# Variants of a minibinder against an HTH hxlR-type domain-containing protein

The target was an HTH hxlR-type domain-containing protein from Methanobacteriaceae.

Target sequence: MVEKFIIKQCPIELTMKLINKKWVIQLIRDMFFGASRFNEFKENKPNLSNKVLSNCLKEMEHNNLIKKIVDEEDSTNIEYKLTEKGLALNKILYELAMFSLNMDVDNEYYSKEDKIQIEKIFRNQLMK

Starting binder sequence: GIEERRADLERRRKAFSKPVAIKAGKLYIQYLQLQEKALKLKREGAGDAAKRKVARALKAVNKKRNVLINKQDKFYGPLRAEMEAIDAEEQ

Predicted complex (target, then binder):
Amino acid sequence: MVEKFIIKQCPIELTMKLINKKWVIQLIRDMFFGASRFNEFKENKPNLSNKVLSNCLKEMEHNNLIKKIVDEEDSTNIEYKLTEKGLALNKILYELAMFSLNMDVDNEYYSKEDKIQIEKIFRNQLMK
Amino acid sequence: GIEERRADLERRRKAFSKPVAIKAGKLYIQYLQLQEKALKLKREGAGDAAKRKVARALKAVNKKRNVLINKQDKFYGPLRAEMEAIDAEEQ
Repeated sequence: MVEKFIIKQCPIELTMKLINKKWVIQLIRDMFFGASRFNEFKENKPNLSNKVLSNCLKEMEHNNLIKKIVDEEDSTNIEYKLTEKGLALNKILYELAMFSLNMDVDNEYYSKEDKIQIEKIFRNQLMK
Repeated sequence: GIEERRADLERRRKAFSKPVAIKAGKLYIQYLQLQEKALKLKREGAGDAAKRKVARALKAVNKKRNVLINKQDKFYGPLRAEMEAIDAEEQ
């Protein structure tokens, strides 16, 4: 009984409430890698509808992970940027990538040189 | 037996995945490098011609990556189903 309440207060579960939703982590990754516009987020995501993307961005904004920036001179010029809270997810994304890159020992798809290059790029974008 | 069938599945997986993985890895690195260049050009306020050149290169690389993703999906679907059938037999 009390144990069920304690599990809900786990700091990992609190974080999961923010990011364990379809597309959220992928959109944050894309923003770290320079995407900021609606059409850029749709690139390479054929199963991401306009409605789903719009709802995801609204929820991320509500949770203060991103902010919507509208150009005062052109209301159609809209960008989405990570907030300070959203930027703080950088280490989580980095470790997600490094886990897969380093612990997939049966994956001979990446040479040692490839893994070094990928790690460097992810470090440059996520661990400034 | 089941052991031979699992070994055959692994052999087939490796024979398919090795050449595709080398190409996918190289394309992924190209993709990441172009993304990094595009971000740098945005931050530096580079001219439209330079930004469009990188955008075209990104589009070309992404098209090639999507072809490989589709090829992988078509290969792994039937293989996964076969493995699940073997697992069900072991119950």

All structures and binding effects described here were computed, and none was measured.

## Mutant 1: L32G

L32G, in the binder's first helix, was computed to be unfavorable, and the starting design remained the incumbent. Neither sequence could be placed reliably on the target, so no particular contact could be blamed. Glycine removes a hydrophobic side chain and tends to destabilize helices, and either effect may have contributed.

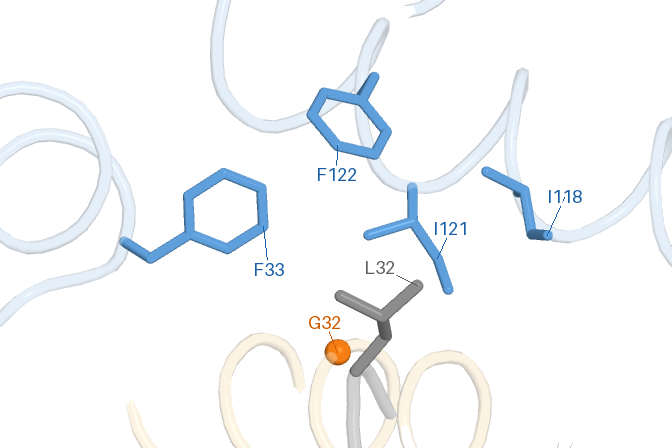
L32G is shown with the old side chain in gray, the new residue in orange, and target residues Phe33, Ile118, Ile121 and Phe122 in blue. Only one of the repeated predictions is pictured each time, with dashes for its possible hydrogen bonds; only those that persist from model to model count as bonds in the text.

## Mutant 2: N66Q

In the second helix, N66Q left the prediction essentially unchanged and was not retained. Glutamine preserved the amide while extending it by a methylene group. The binding orientation remained uncertain, so the result said little about what this position preferred.

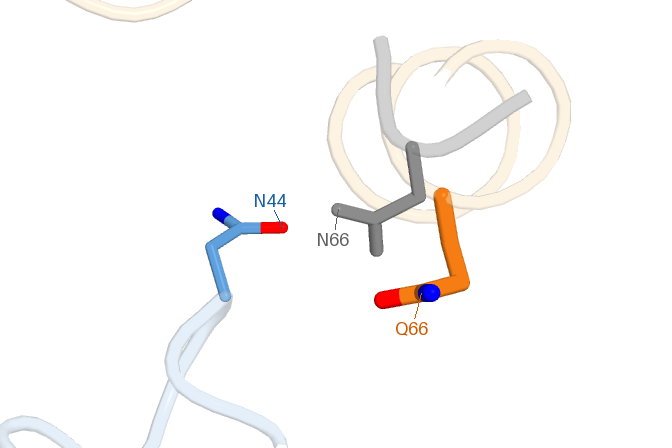
N66Q is shown beside target Asn44.

## Mutant 3: I29L

The modelled interface improved with I29L, which became the incumbent. The binder now adopted a well-defined orientation, with Leu29 of its first helix resting against Asp114 and Gln117 on a target helix. Leucine and isoleucine are isomers, so the gain probably came from shape. Leucine branches farther from the backbone, which suits a helix better and may have allowed a closer fit against the methylene groups of these polar target residues.

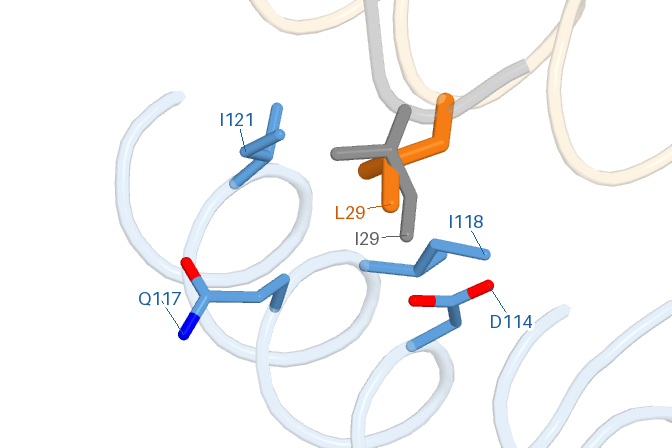
I29L is shown with target residues Asp114, Gln117, Ile118 and Ile121.

## Mutant 4: L29R

L29R was expected to reduce affinity, and leucine stayed. Binder Arg29 kept the contacts with target Asp114 and Gln117, reached Ile118 and formed a salt bridge to Asp114. However, binder Lys26 lost its own salt bridge to that aspartate, and binder Ala21 and Ala24 lost their packing against target Glu108 and Tyr109, respectively. New contacts from binder Ile22 to target Tyr110 and from binder Asn62 to target Asn44 did not compensate. Arginine seemed to have traded one ion pair for another while disturbing the nearby fit.

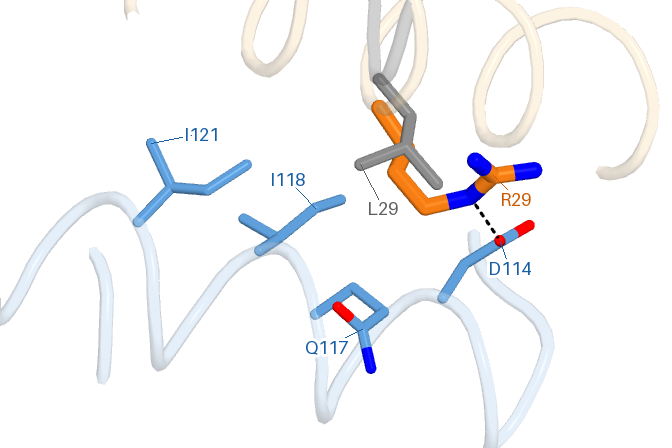
L29R appears alongside Asp114, Gln117, Ile118 and Ile121 of the target.

## Mutant 5: L39V

L39V, farther along the first helix, was computed to be neutral and was set aside. Binder Leu39 lay against target Phe33 and Gly34, whereas the shorter valine only grazed them. This packing apparently contributed little in the incumbent.

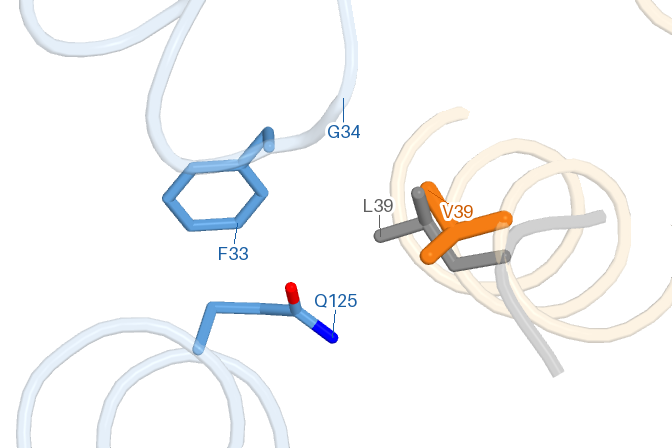
L39V is drawn with target Phe33, Gly34 and Gln125.

## Mutant 6: A21N

A21N was expected to enhance affinity and joined I29L in the incumbent. Binder Ala21, in the first helix, already touched Glu108 and Tyr109 in a target loop. Asparagine maintained both contacts and added a hydrogen bond to Glu108. Its amide can donate hydrogen bonds where a methyl group cannot, a plausible advantage beside this polar loop.

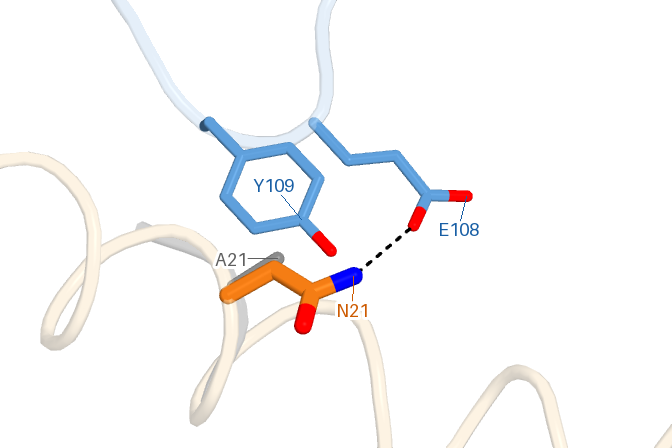
A21N is shown next to target Glu108 and Tyr109.

## Mutant 7: I22P

The neighboring substitution I22P was superior by the score and was carried forward. The contacts did not explain the gain. Binder Ile22 had shared a main-chain hydrogen bond with target Glu108, whereas proline only brushed Glu108 and Tyr109, and the hydrogen bond from binder Asn21 to target Glu108 disappeared as well. Proline restricts the backbone and often bends a helix, so it may have favored a local shape that suited the target loop.

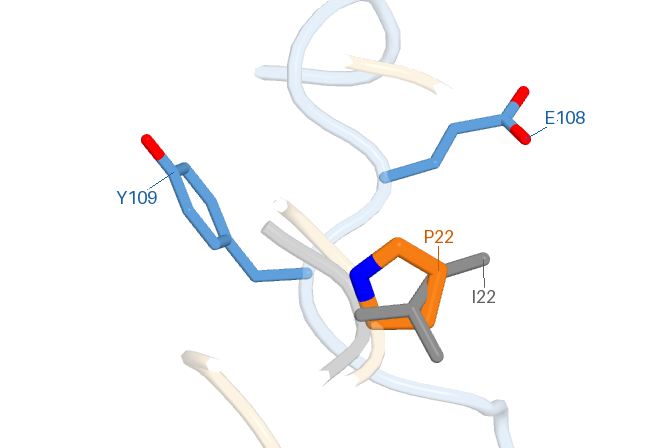
I22P appears with Glu108 and Tyr109 of the target.

## Mutant 8: Q33I

Q33I was expected neither to help nor to hurt, and the incumbent stood. Binder Gln33, in the first helix, made only glancing contact with target Gln117 and Ile121, and isoleucine did the same. Greater hydrophobicity probably offered little at a position so loosely engaged with the target.

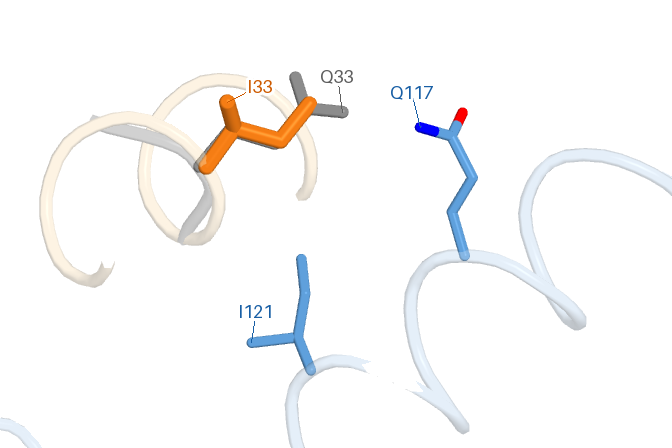
Q33I is drawn beside target Gln117 and Ile121.

## Mutant 9: E36A

Shortening a first-helix side chain through E36A made no appreciable computed difference, so glutamate was kept. Binder Glu36 had formed a hydrogen bond with target Asn124, while alanine merely skimmed target Gln125. Binder Asn66 also lost a hydrogen bond to the backbone of target Asn44. These bonds seemed to bring little net benefit, as is common when polar groups can bond to water instead.

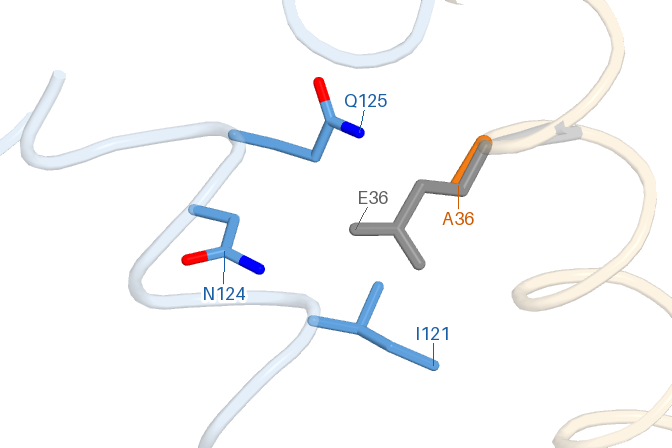
E36A is shown with target Ile121, Asn124 and Gln125.

## Mutant 10: P22V

With P22V the modelled interface deteriorated, and proline remained. Valine touched target Glu108 and Tyr109 as lightly as proline had, while binder Lys18 gained packing against target Glu108 and binder Tyr28 against target Tyr110. The contacts therefore did not account for the decline. Proline had now outranked both isoleucine and valine, suggesting that its backbone constraint suited this position better than a beta-branched side chain.

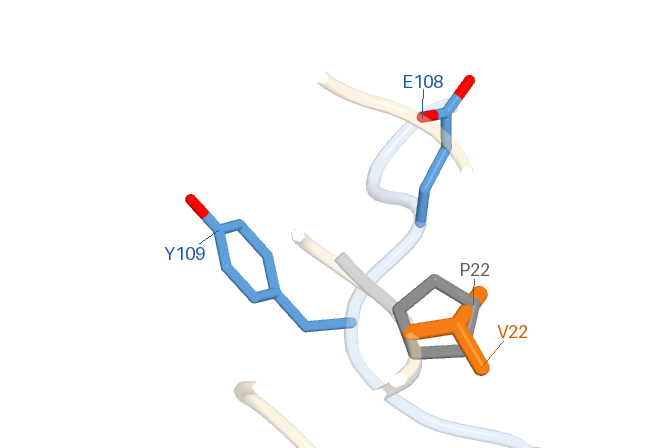
P22V is pictured beside target Glu108 and Tyr109.

## Mutant 11: G25Y

G25Y was expected to hurt binding and was rejected. Binder Gly25, in the first helix, lay just within reach of target Tyr109 and Tyr110. The new ring pressed against both, and binder Pro22 gained packing with target Tyr109. In exchange, binder Ala24 lost its packing against that tyrosine, and the salt bridge between binder Lys26 and target Asp114 broke. The added bulk may have kept the helix from settling against the target.

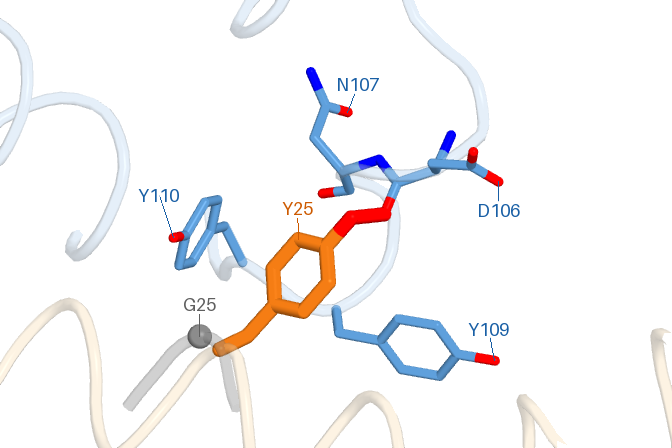
G25Y is shown among target residues Asp106, Asn107, Tyr109 and Tyr110.

## Mutant 12: Q33M

Q33M was level with the incumbent by the score and was not adopted. Like glutamine, methionine made only marginal contact with target Gln117 and Ile121, although binder Leu39 gained packing against target Gly34. An amide, a branched hydrocarbon and a flexible thioether had all fared alike at binder position 33, consistent with a tolerant site at the interface edge.

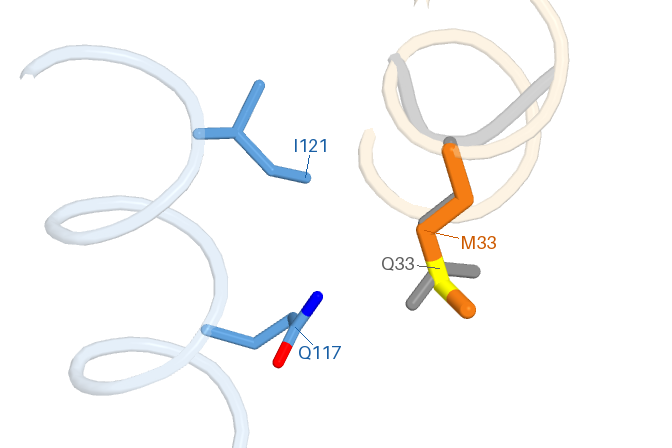
Q33M appears with Gln117 and Ile121 of the target.

## Mutant 13: E36R

The charge reversal E36R was computed to be unfavorable, leaving the incumbent in place. Binder Arg36 leaned against target Ile121 but lacked the hydrogen bond that glutamate had made to target Asn124. Alanine had given up that bond without penalty, so its loss was an insufficient explanation. The bulk or positive charge of arginine was the likelier cause, although the contacts revealed no specific conflict.

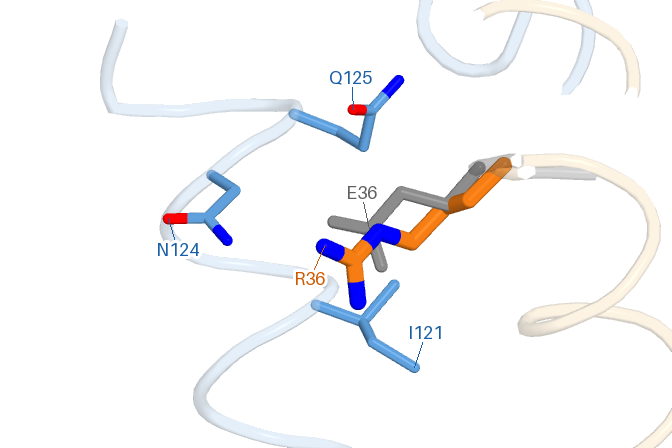
E36R is drawn with target Ile121, Asn124 and Gln125.

## Mutant 14: N70T

The modelled interface neither improved nor deteriorated with N70T, and asparagine stayed. Binder Asn70, in the second helix, just reached target Pro46, whereas threonine had no persistent partner on the target. A hydrogen bond from binder Asn66 to target Glu43 was also lost. As with E36A, a polar contact made by binder Asn66 appeared dispensable.

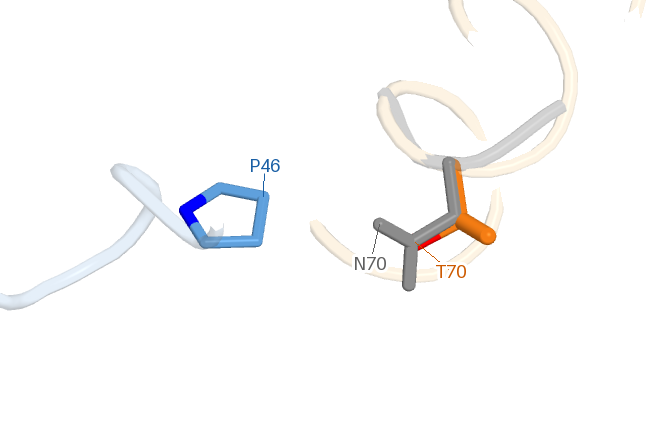
N70T is shown near target Pro46.

## Mutant 15: Y31K

Y31K was computed to be favorable and entered the incumbent. Binder Tyr31, in the first helix, had made no lasting contact with the target, while lysine formed a hydrogen bond to Asn44 in a target loop. Its flexible chain probably brought a donor to a site that the rigid ring served poorly. Binder Leu39 also gained packing against target Phe33, which may have contributed. The gain came even though binder Asn66 lost its packing against target Asn44 and binder Arg43 approached the similarly charged target Lys128.

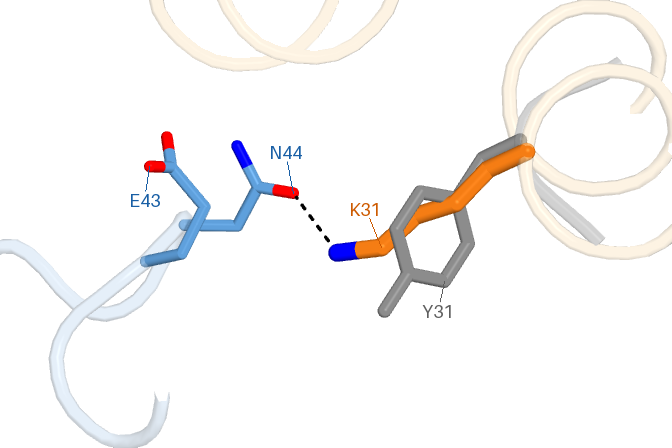
Y31K is pictured with target Glu43 and Asn44.

## Mutant 16: G25L

G25L was expected to reduce affinity sharply, and glycine was retained. Where glycine had lightly touched target Tyr109 and Tyr110, leucine lodged against Tyr110. Packing was lost along the first helix, between binder Ala24 and target Tyr109, binder Leu29 and target Asp114, and binder Leu32 and target Ile118. Together with G25Y, this suggested that a large side chain here acted as a wedge, gaining local contact at the expense of its neighbors.

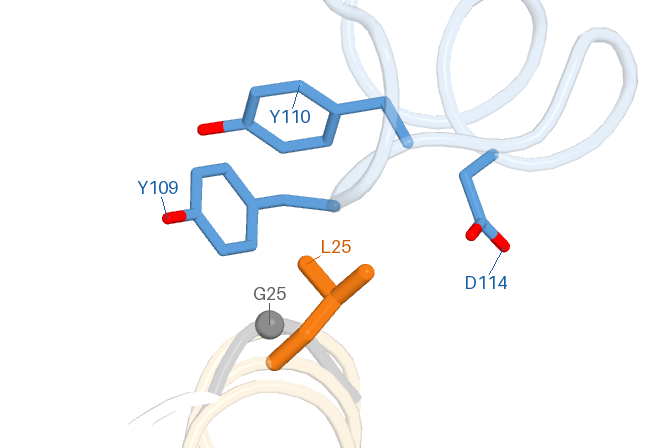
G25L is shown with target Tyr109, Tyr110 and Asp114.

## Mutant 17: L39V

Repeated in the incumbent that now carried A21N/I22P/I29L/Y31K, L39V was again computed to be neutral and was not kept. Binder Leu39 had rested against target Phe33, while valine made only faint contact with target Phe33, Gly34 and Gln125. The same outcome in two backgrounds supported the view that the full reach of leucine was unnecessary.

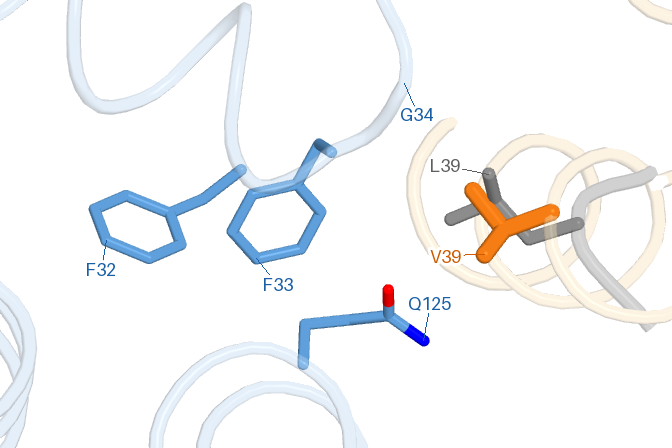
L39V appears with Phe32, Phe33, Gly34 and Gln125 of the target.

## The final design: A21N/I22P/I29L/Y31K

The best design of the series was mutant 15, carrying A21N/I22P/I29L/Y31K. It was far superior to the starting design by the score, and its interface was predicted with confidence.

Final binder sequence: GIEERRADLERRRKAFSKPVNPKAGKLYLQKLQLQEKALKLKREGAGDAAKRKVARALKAVNKKRNVLINKQDKFYGPLRAEMEAIDAEEQ

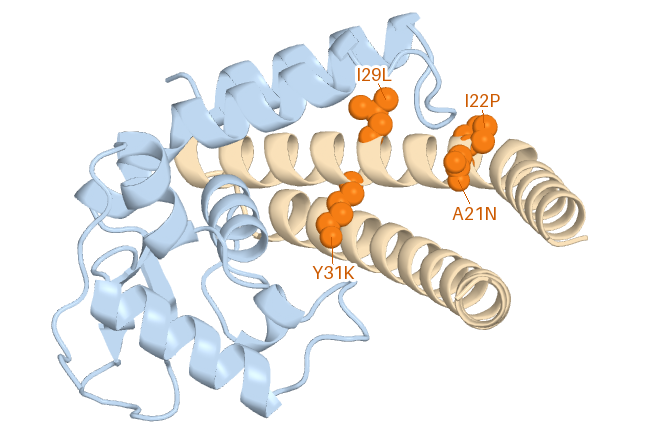
The final complex is shown with the target in pale blue, the binder in pale orange, and the side chains changed by A21N/I22P/I29L/Y31K as orange spheres.

## What the target wants from a binder

The predictions favored a first helix that lay close to the target, with a hydrophobic center and polar flanks. In the final model, binder Leu32 occupied the patch formed by target Phe33, Ile118, Ile121 and Phe122, while binder Gln35 and Leu39 also covered target Phe33. Leucine was preferred to isoleucine or arginine at binder position 29, where it met target Asp114 and Gln117 and left the aspartate available to binder Lys26.

Beside the target loop from Glu108 to Tyr110, the favored binder residues were asparagine at 21, proline at 22 and glycine at 25, with binder Ala24 against target Tyr109. At target Asn44, the predictions favored a flexible hydrogen-bond donor, lysine, at binder position 31. The second helix engaged the same asparagine through binder Asn62, Arg65, Asn66 and Ile69, although their separate contributions were not established. Binder positions 33, 39 and 70 tolerated the substitutions tried, and position 36 accepted glutamate or alanine.

The predictions argued most strongly against bulk at binder position 25. They also disfavored arginine at 29 or 36, valine in place of proline at 22 and, in a background whose orientation was uncertain, glycine at 32. Several inferior mutants made new contacts, so an added contact was a poor guide on its own, especially when it displaced existing packing along the first helix.